Q: What surface does this nanobody cover? Its target is a cytoplasmic protein from Bacillales.

The target sequence is: MKKFIELIIGDLESKKEYKAFMKKVNSLPKDYAFVFKKIQKYMWNFGYGFGEEILTLYELFEASAAEGKHVLDVTGEDVAAFADELMALSKLDGESECIVEQQVKIWTNKQ

The starting nanobody is: EVQLVESGGGLVQPGGSLRLSCAASGFNIEVHSLSWVRQAPGKGLEWVATIALYGLRTDYVDSVKGRFTISRDNAKKSLYLQMNSLRAEDTAVYYCAKREGRDPDDWSRGQGTLVTVSS

Co-folded model of the target and the binder:
């Protein structure tokens, strides 16, 4: 899935979609919106934050905010570790397996 | 300290069912991906199934798809593997496992629980 990655290459349709998505993010409670953007910036350092992982993050935060949970109850105190777990769910373009599945297979093959 | 303790293994006939449990402590089970892996006698370790944080995704090795279900109960801090339609090739020691960091070699697992599928 190529959500938002086309922003890098200047696709106008992706820019409109990204702006609409960020309006949804900014409609979350303040603590959720703040932590969401921190996670997104963190993910950019690893080449993530443009695809399914960011949509998954939004859906999780929206549902959790509706339940009245504090955002750190959702992420745990180590927000970077939480972000790492979300990135591990991502498939790179052209891959049939997510990063987590690949990592488990690497570990099991070395045992 | 991370601790993982598997249970629920036993002797079962082909076609039977077992439910494995993994009691987890020392971390927030809900915000981590958790896996089942197994080791058949004399063989290497094989990945079986993974459940992502919050249950956002489940994945299975092809040989168990449709027969095994991975799940978790966050209130009980437990991971489960429901195994149905068991076959002789499912005989193995089963371990639950957790990645400790970004290093692909850094994993925790329990001591395992033995599943024997035999007539």
């Amino acid at each position: 899935m190529k959500k938002f990655i086309e922003l890098i290459i200047g696709d106008l349709e992706s820019k409109k979609e990204y702006k609409a998505f960020m309006k949804k993010v900014n409609s979350l409670p303040k603590d959720y919106a703040f932590v969401f953007k921190k996670i997104q910036k963190y993910m950019w350092n690893f080449g993530y934050g443009f695809g399914e992982e960011i949509l998954t993050l939004y859906e999780l935060f929206e549902a959790s905010a509706a339940e009245g949970k504090h955002v750190l109850d959702v992420t745990g105190e180590d927000v970077a570790a939480f972000a790492d777990e979300l990135m591990a769910l991502s498939k790179l373009d052209g891959e049939s397996e997510c990063i987590v599945e690949q990592q488990v297979k690497i570990w099991t093959n070395k045992q | 300290e991370v601790q993982l303790v598997e249970s629920g293994g036993g002797l079962v006939q082909p076609g039977g069912s077992l439910r494995l449990s993994c009691a987890a402590s020392g971390f927030n089970i809900e915000v981590h991906s958790l896996s089942w892996v197994r080791q058949a006698p004399g063989k290497g370790l094989e990945w079986v199934a993974t459940i992502a944080l919050y249950g956002l995704r489940t994945d299975y090795v092809d040989s168990v798809k449709g027969r095994f279900t991975i799940s978790r109960d966050n209130a009980k801090k437990s991971l489960y593997l429901q195994m149905n339609s068991l076959r002789a090739e499912d005989t193995a020691v089963y371990y639950c496992a957790k990645r400790e960091g970004r290093d692909p070699d850094d994993w925790s697992r329990g001591q395992g629980t033995l599943v024997t599928v035999s007539s």

A: It covers a mostly helical surface. Hydrophobic target residues L60, V74, F82, L86 and L89 face CDR2, acidic D84 and E85 meet CDR3 and CDR1, and the helix carrying Q103, V104 and W107 lies against CDR3 and the framework. Numbering is sequential along each chain, with no antibody scheme, and each chain has its own W107. All structures and outcomes here are computed, with nothing measured at the bench.

Q: What does S33G do in the binder's CDR1?

A: It is predicted to be tolerated, with no clear change, so the parent sequence, meaning the best design so far, stays. The serine side chain's hydrogen bond to target E85 goes, as does binder V37's contact with target T108. The backbone bond to E85 survives, which suggests the hydroxyl is dispensable.

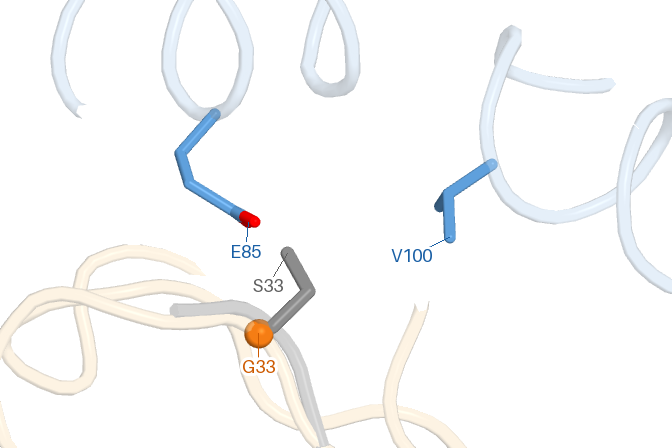
S33G is shown near target E85 and V100, with the old side chain gray, the new residue orange and target residues blue. Only one of the repeated predictions is pictured each time, with dashes for its possible hydrogen bonds; some don't hold up in repeat predictions, and the text doesn't count them.

Q: And R102V, in CDR3?

A: That is a predicted loss. The arginine lies against target F46 and forms a salt bridge with D84, whereas the valine variant cannot be placed reliably on the target. A short, neutral side chain probably cannot serve this aromatic and acidic patch.

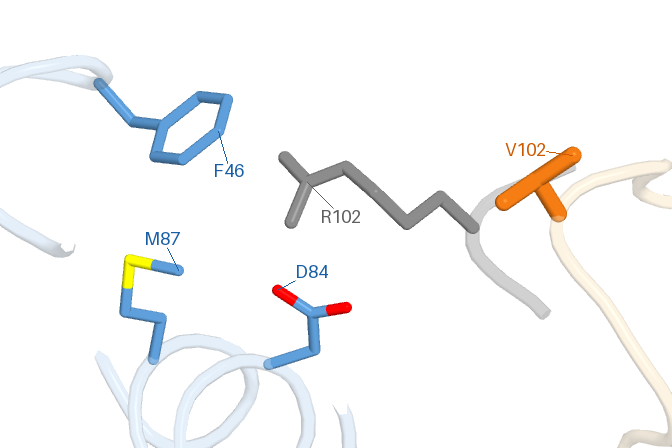
R102V is shown with target F46, D84 and M87.

Q: How does Y54V fare in CDR2?

A: It scores below the parent sequence. Tyrosine rests on target L60, V74 and F82 and hydrogen-bonds to the V74 backbone, while valine only grazes L60. Nearby binder contacts with target E85 and L89 also go, and new ones, including binder V31 against target T75 and F82, apparently do not compensate.

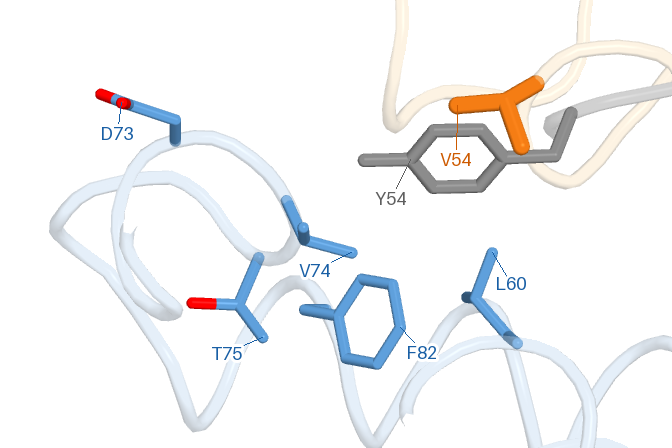
Y54V appears among target L60, D73, V74, T75 and F82.

Q: What about V31P in CDR1 together with D105G in CDR3?

A: The pair is a predicted gain and becomes the parent sequence. Proline, like valine, only brushes target V74, T75, F82 and E85. Glycine gives up a salt bridge to target K110 and hardly reaches target W107. Binder W107 gains target V100, while binder A52 leaves target L89 and binder R102 loses its bridge to D84. These contacts do not explain the gain, and neither mutation can be credited alone.

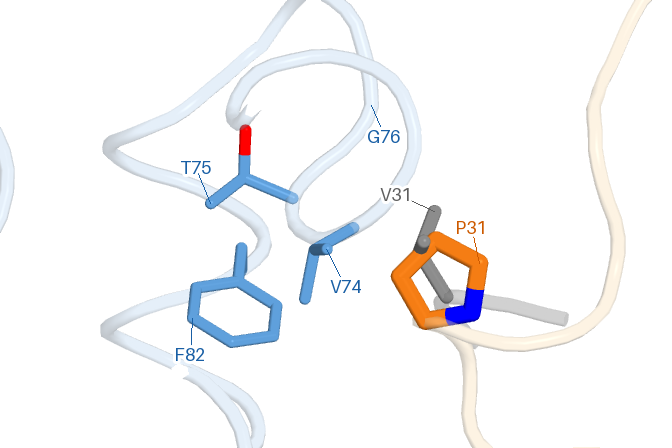
V31P is drawn beside target V74, T75, G76 and F82.

Q: What if that proline is replaced, in P31A?

A: The variant scores about level with the parent sequence, so proline stays. Alanine makes the same faint contacts. Binder R102 regains its bridge to target D84, and binder W107 loses target V100. The proline ring itself seems unnecessary.

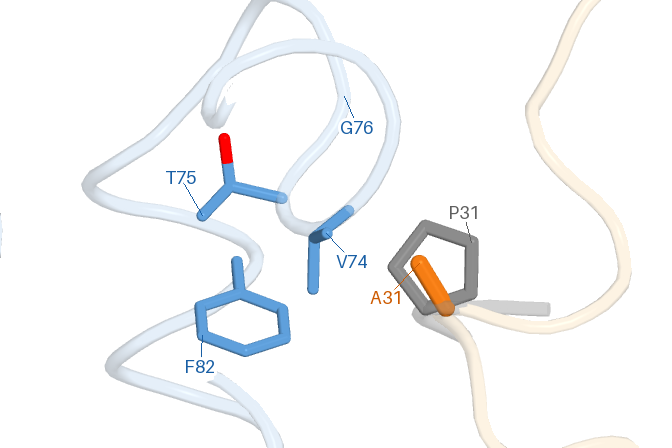
P31A is drawn beside target V74, T75, G76 and F82.

Q: What happens with W107V at the end of the binder's CDR3?

A: It is predicted to be damaging. The binder's tryptophan spans target V100, V104 and W107, but valine reaches only W107. Binder A97 also loses that target tryptophan, although the R102 salt bridge returns. Valine is probably too small to cover this face of the helix.

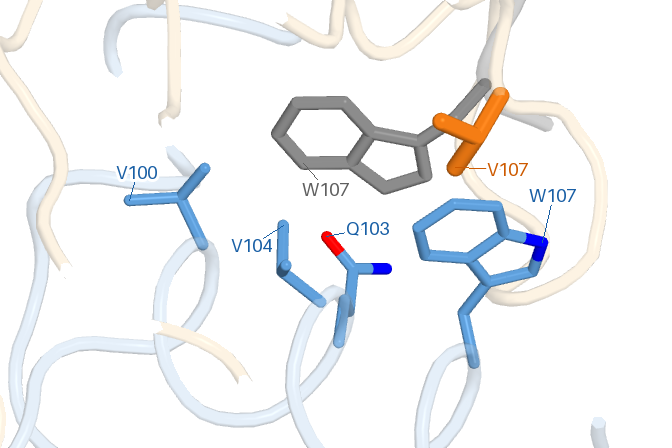
Binder W107V faces target V100, Q103, V104 and W107.

Q: How do L53M and Y54R do together in CDR2?

A: They bring a large predicted loss. In the parent sequence, leucine nestles among target F82, E85, L86 and L89, and tyrosine holds L60 and V74. The variant has no dependable modelled placement. A charge on this hydrophobic patch is a plausible cause, but the two mutations are not separated.

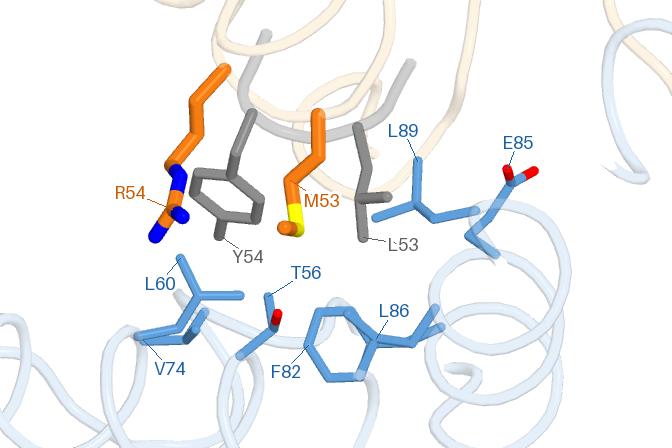
L53M and Y54R are laid onto the earlier design's pose, near target L60, V74, F82, L86 and L89.

Q: And P104V in CDR3?

A: It is predicted to be neutral and is not kept. Proline contacts target I106, and valine contacts both I106 and Q103. Either compact, nonpolar side chain seems to fit, and the added contact brings no evident benefit.

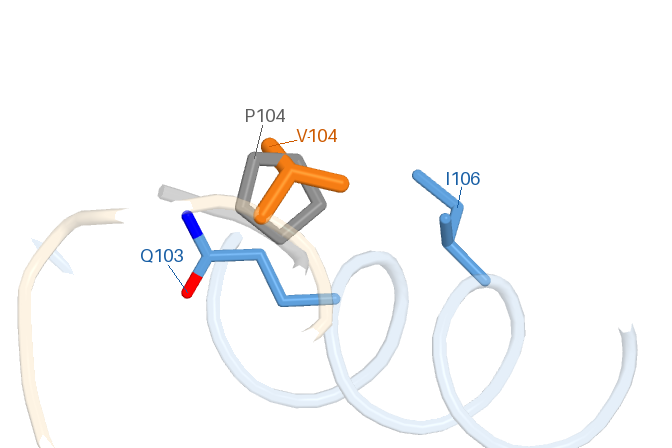
Binder P104V sits beside target Q103 and I106.

Q: What does G101I do in the same loop?

A: It scores far below the parent sequence. Glycine only skims target Q103, and with isoleucine the complex is too uncertain for contacts to be read. The loop may need glycine's backbone freedom, or it may lack room for a branched side chain.

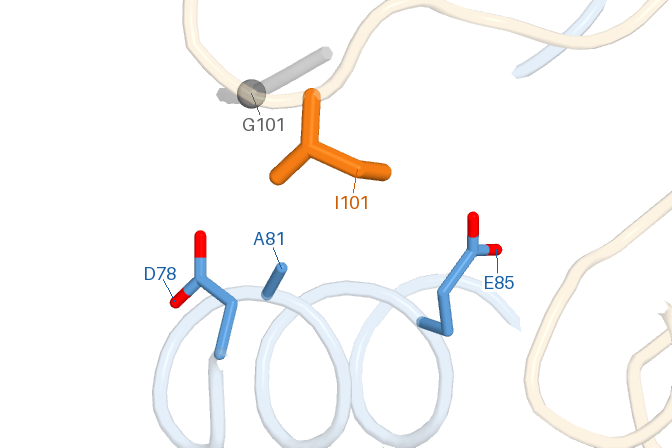
G101I is shown with target D78, A81 and E85.

Q: What about I29F in CDR1?

A: It is predicted to be advantageous and joins V31P and D105G in the parent sequence. Neither residue makes lasting contact with the target. However, binder R99 gains a hydrogen bond to the target D84 backbone and packing against A88 and V100. The effect may be indirect, with phenylalanine altering how the loops sit.

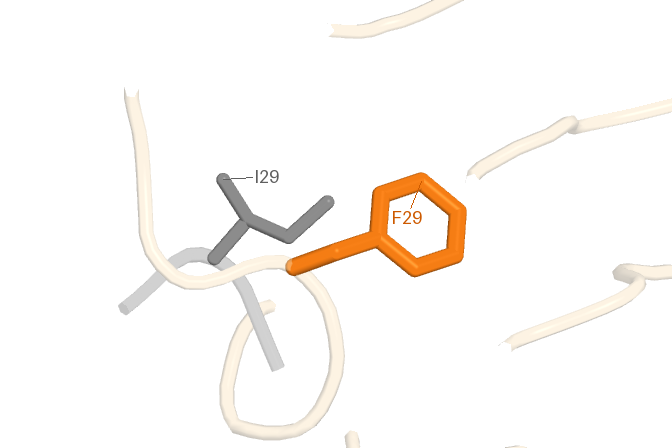
I29F is shown with no target residue close enough to draw.

Q: How does R57Y fare in CDR2?

A: The predicted loss is large. Arginine lies against target L89, while the tyrosine variant finds no trustworthy binding arrangement. That contact hardly explains so large an effect, though a flexible, positive side chain may suit the nearby acidic target E52 better than a rigid ring.

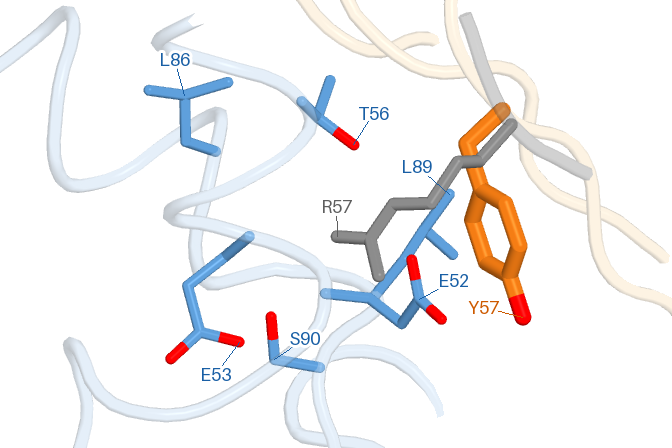
R57Y appears near target E52, E53, T56 and L89.

Q: What does Y54V do in the present parent sequence?

A: Here it is predicted to be severely damaging. Valine again scarcely reaches target L60 and loses the packing and backbone hydrogen bond at V74. Binder R99 also loses its new contacts with target D84, A88 and V100, which may explain the steeper drop despite added contacts with target T56 and E85.

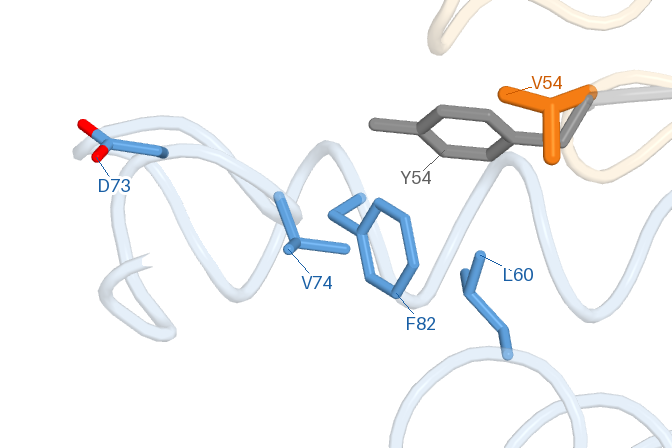
Y54V is drawn with target L60, D73, V74 and F82.

Q: And W107F in the binder?

A: This variant falls far below the parent sequence. Phenylalanine keeps target Q103, V104 and W107 but misses V100. Binder R99 also leaves target A88 and V100, and binder P104 leaves Q103. An aromatic ring alone seems insufficient, perhaps because the larger indole also supports the rest of CDR3.

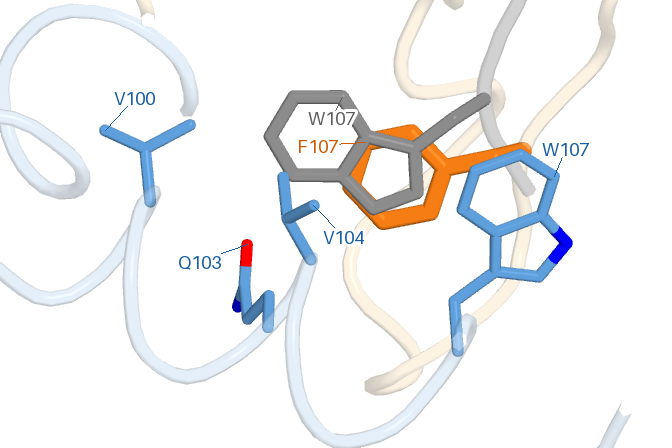
Binder W107F faces target V100, Q103, V104 and W107.

Q: What comes of pairing R102Y with P104A in CDR3?

A: A large predicted loss. Arginine's salt bridges to target D78 and D84 give way to tyrosine packing against F46 and D84, while alanine keeps proline's contacts with target Q103 and I106. The missing charge is a reasonable suspect, but this variant isolates neither mutation.

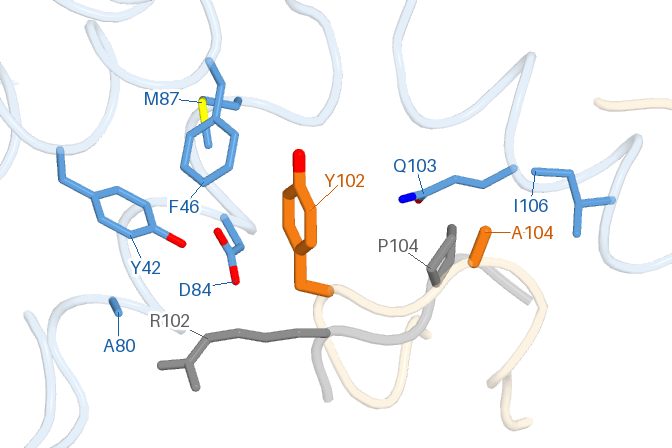
R102Y and P104A are shown with target Y42, F46, D84, Q103 and I106.

Q: How about R99Q, also in CDR3?

A: It scores below the parent sequence. Glutamine retains the hydrogen bond to target Q103 but loses the E85 salt bridge, the D84 backbone bond and the packing against A88 and V100. Binder H32 gains a bond to target E85, while binder T50 leaves V100. Arginine's reach and charge probably both matter.

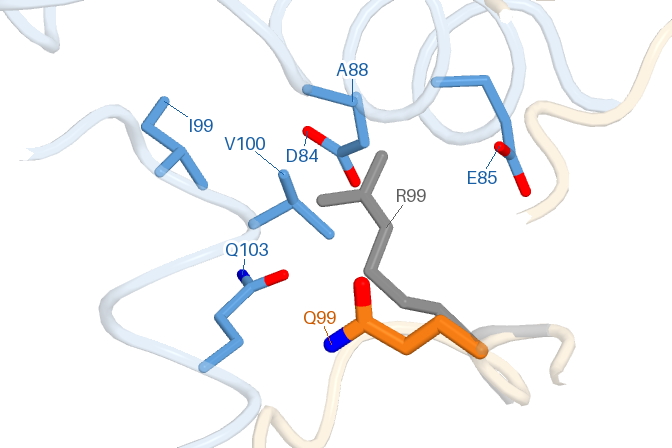
R99Q appears among target D84, E85, A88, V100 and Q103.

Q: What does binder W107I do?

A: It is predicted to be highly damaging. Isoleucine keeps target W107 but loses V100, Q103 and V104, and binder T50, R57 and A97 shed contacts too. As with valine and phenylalanine, hydrophobicity seems no substitute for tryptophan's breadth.

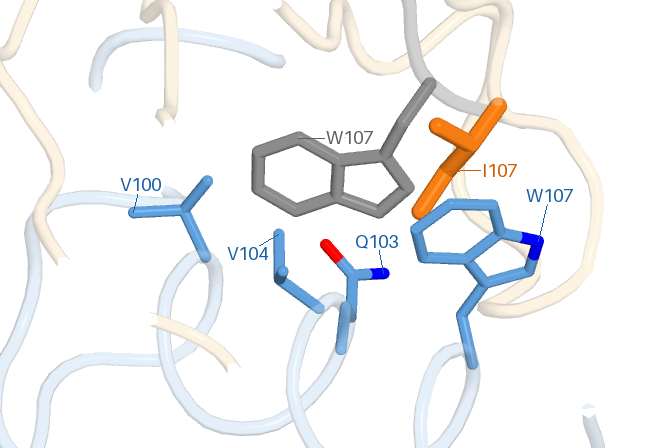
Binder W107I faces target V100, Q103, V104 and W107.

Q: And R57L in CDR2 combined with R102W in CDR3?

A: Together they score far below the parent sequence. There, binder R57 touches target L89 and binder R102 pairs with target D78 and D84, but the variant's position on the target is unresolved. Removing positive charges near acidic residues may be the cause, though each mutation's share is unknown.

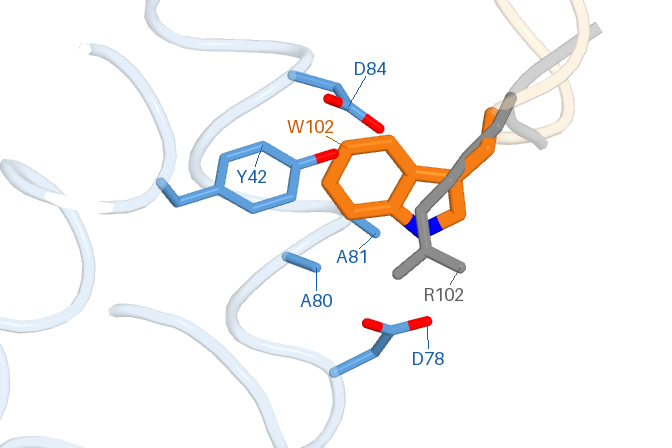
R102W is laid onto the earlier design's pose, near target Y42, D78, A80, A81 and D84.

Q: What happens with S33A in CDR1?

A: It gives a predicted gain and is carried forward. Alanine keeps the hydrogen bond from its own backbone to target E85 and drops serine's bond to the E85 backbone. The contacts do not account for the gain. Since glycine is neutral in the starting design, a methyl group may simply suit this spot.

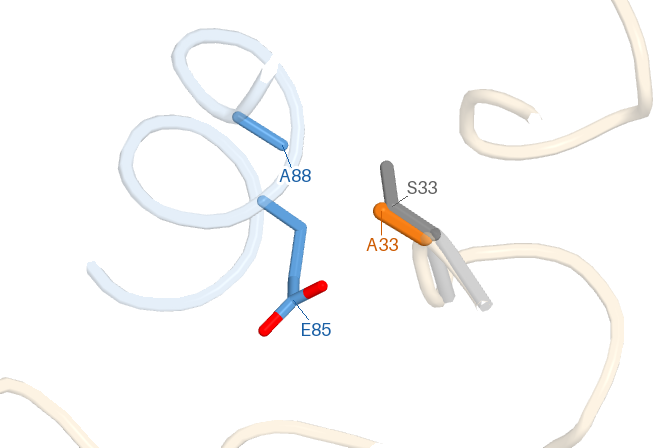
S33A is drawn beside target E85 and A88.

Q: Which design ranks highest overall?

A: The one carrying I29F, V31P, S33A and D105G. It scores far above the start, and its interface is predicted with confidence.

Its sequence is: EVQLVESGGGLVQPGGSLRLSCAASGFNFEPHALSWVRQAPGKGLEWVATIALYGLRTDYVDSVKGRFTISRDNAKKSLYLQMNSLRAEDTAVYYCAKREGRDPGDWSRGQGTLVTVSS

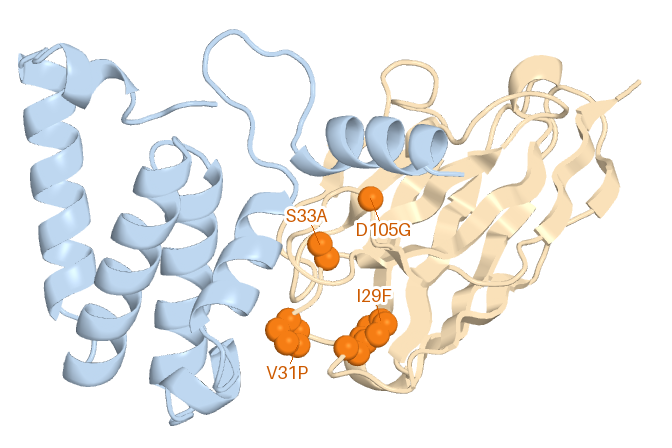
The final complex has the target pale blue, the binder pale orange and side chains that differ from the start as orange spheres.

Q: So what does this target want from a binder?

A: The predictions favor large aromatic side chains on its hydrophobic patches. Binder W107 covers target V100, Q103, V104 and W107, and binder Y54 covers target L60 and V74 while bonding to the backbone. Binder L53 and framework V37, L45 and W47 add nonpolar packing, though none is varied alone.

They also favor arginines facing the acidic residues: in the final model, binder R99 pairs with target E85, R102 with D84, and R57 with E52. Elsewhere in the binder they prefer alanine at 33, glycine at 101 and phenylalanine at 29, away from the interface. Proline or alanine serves at 31 alongside glycine at 105, and proline or valine serves at 104.

The mutations to avoid, on these predictions, are those that shrink binder Y54 or W107, replace those arginines with neutral residues, or add bulk at 101.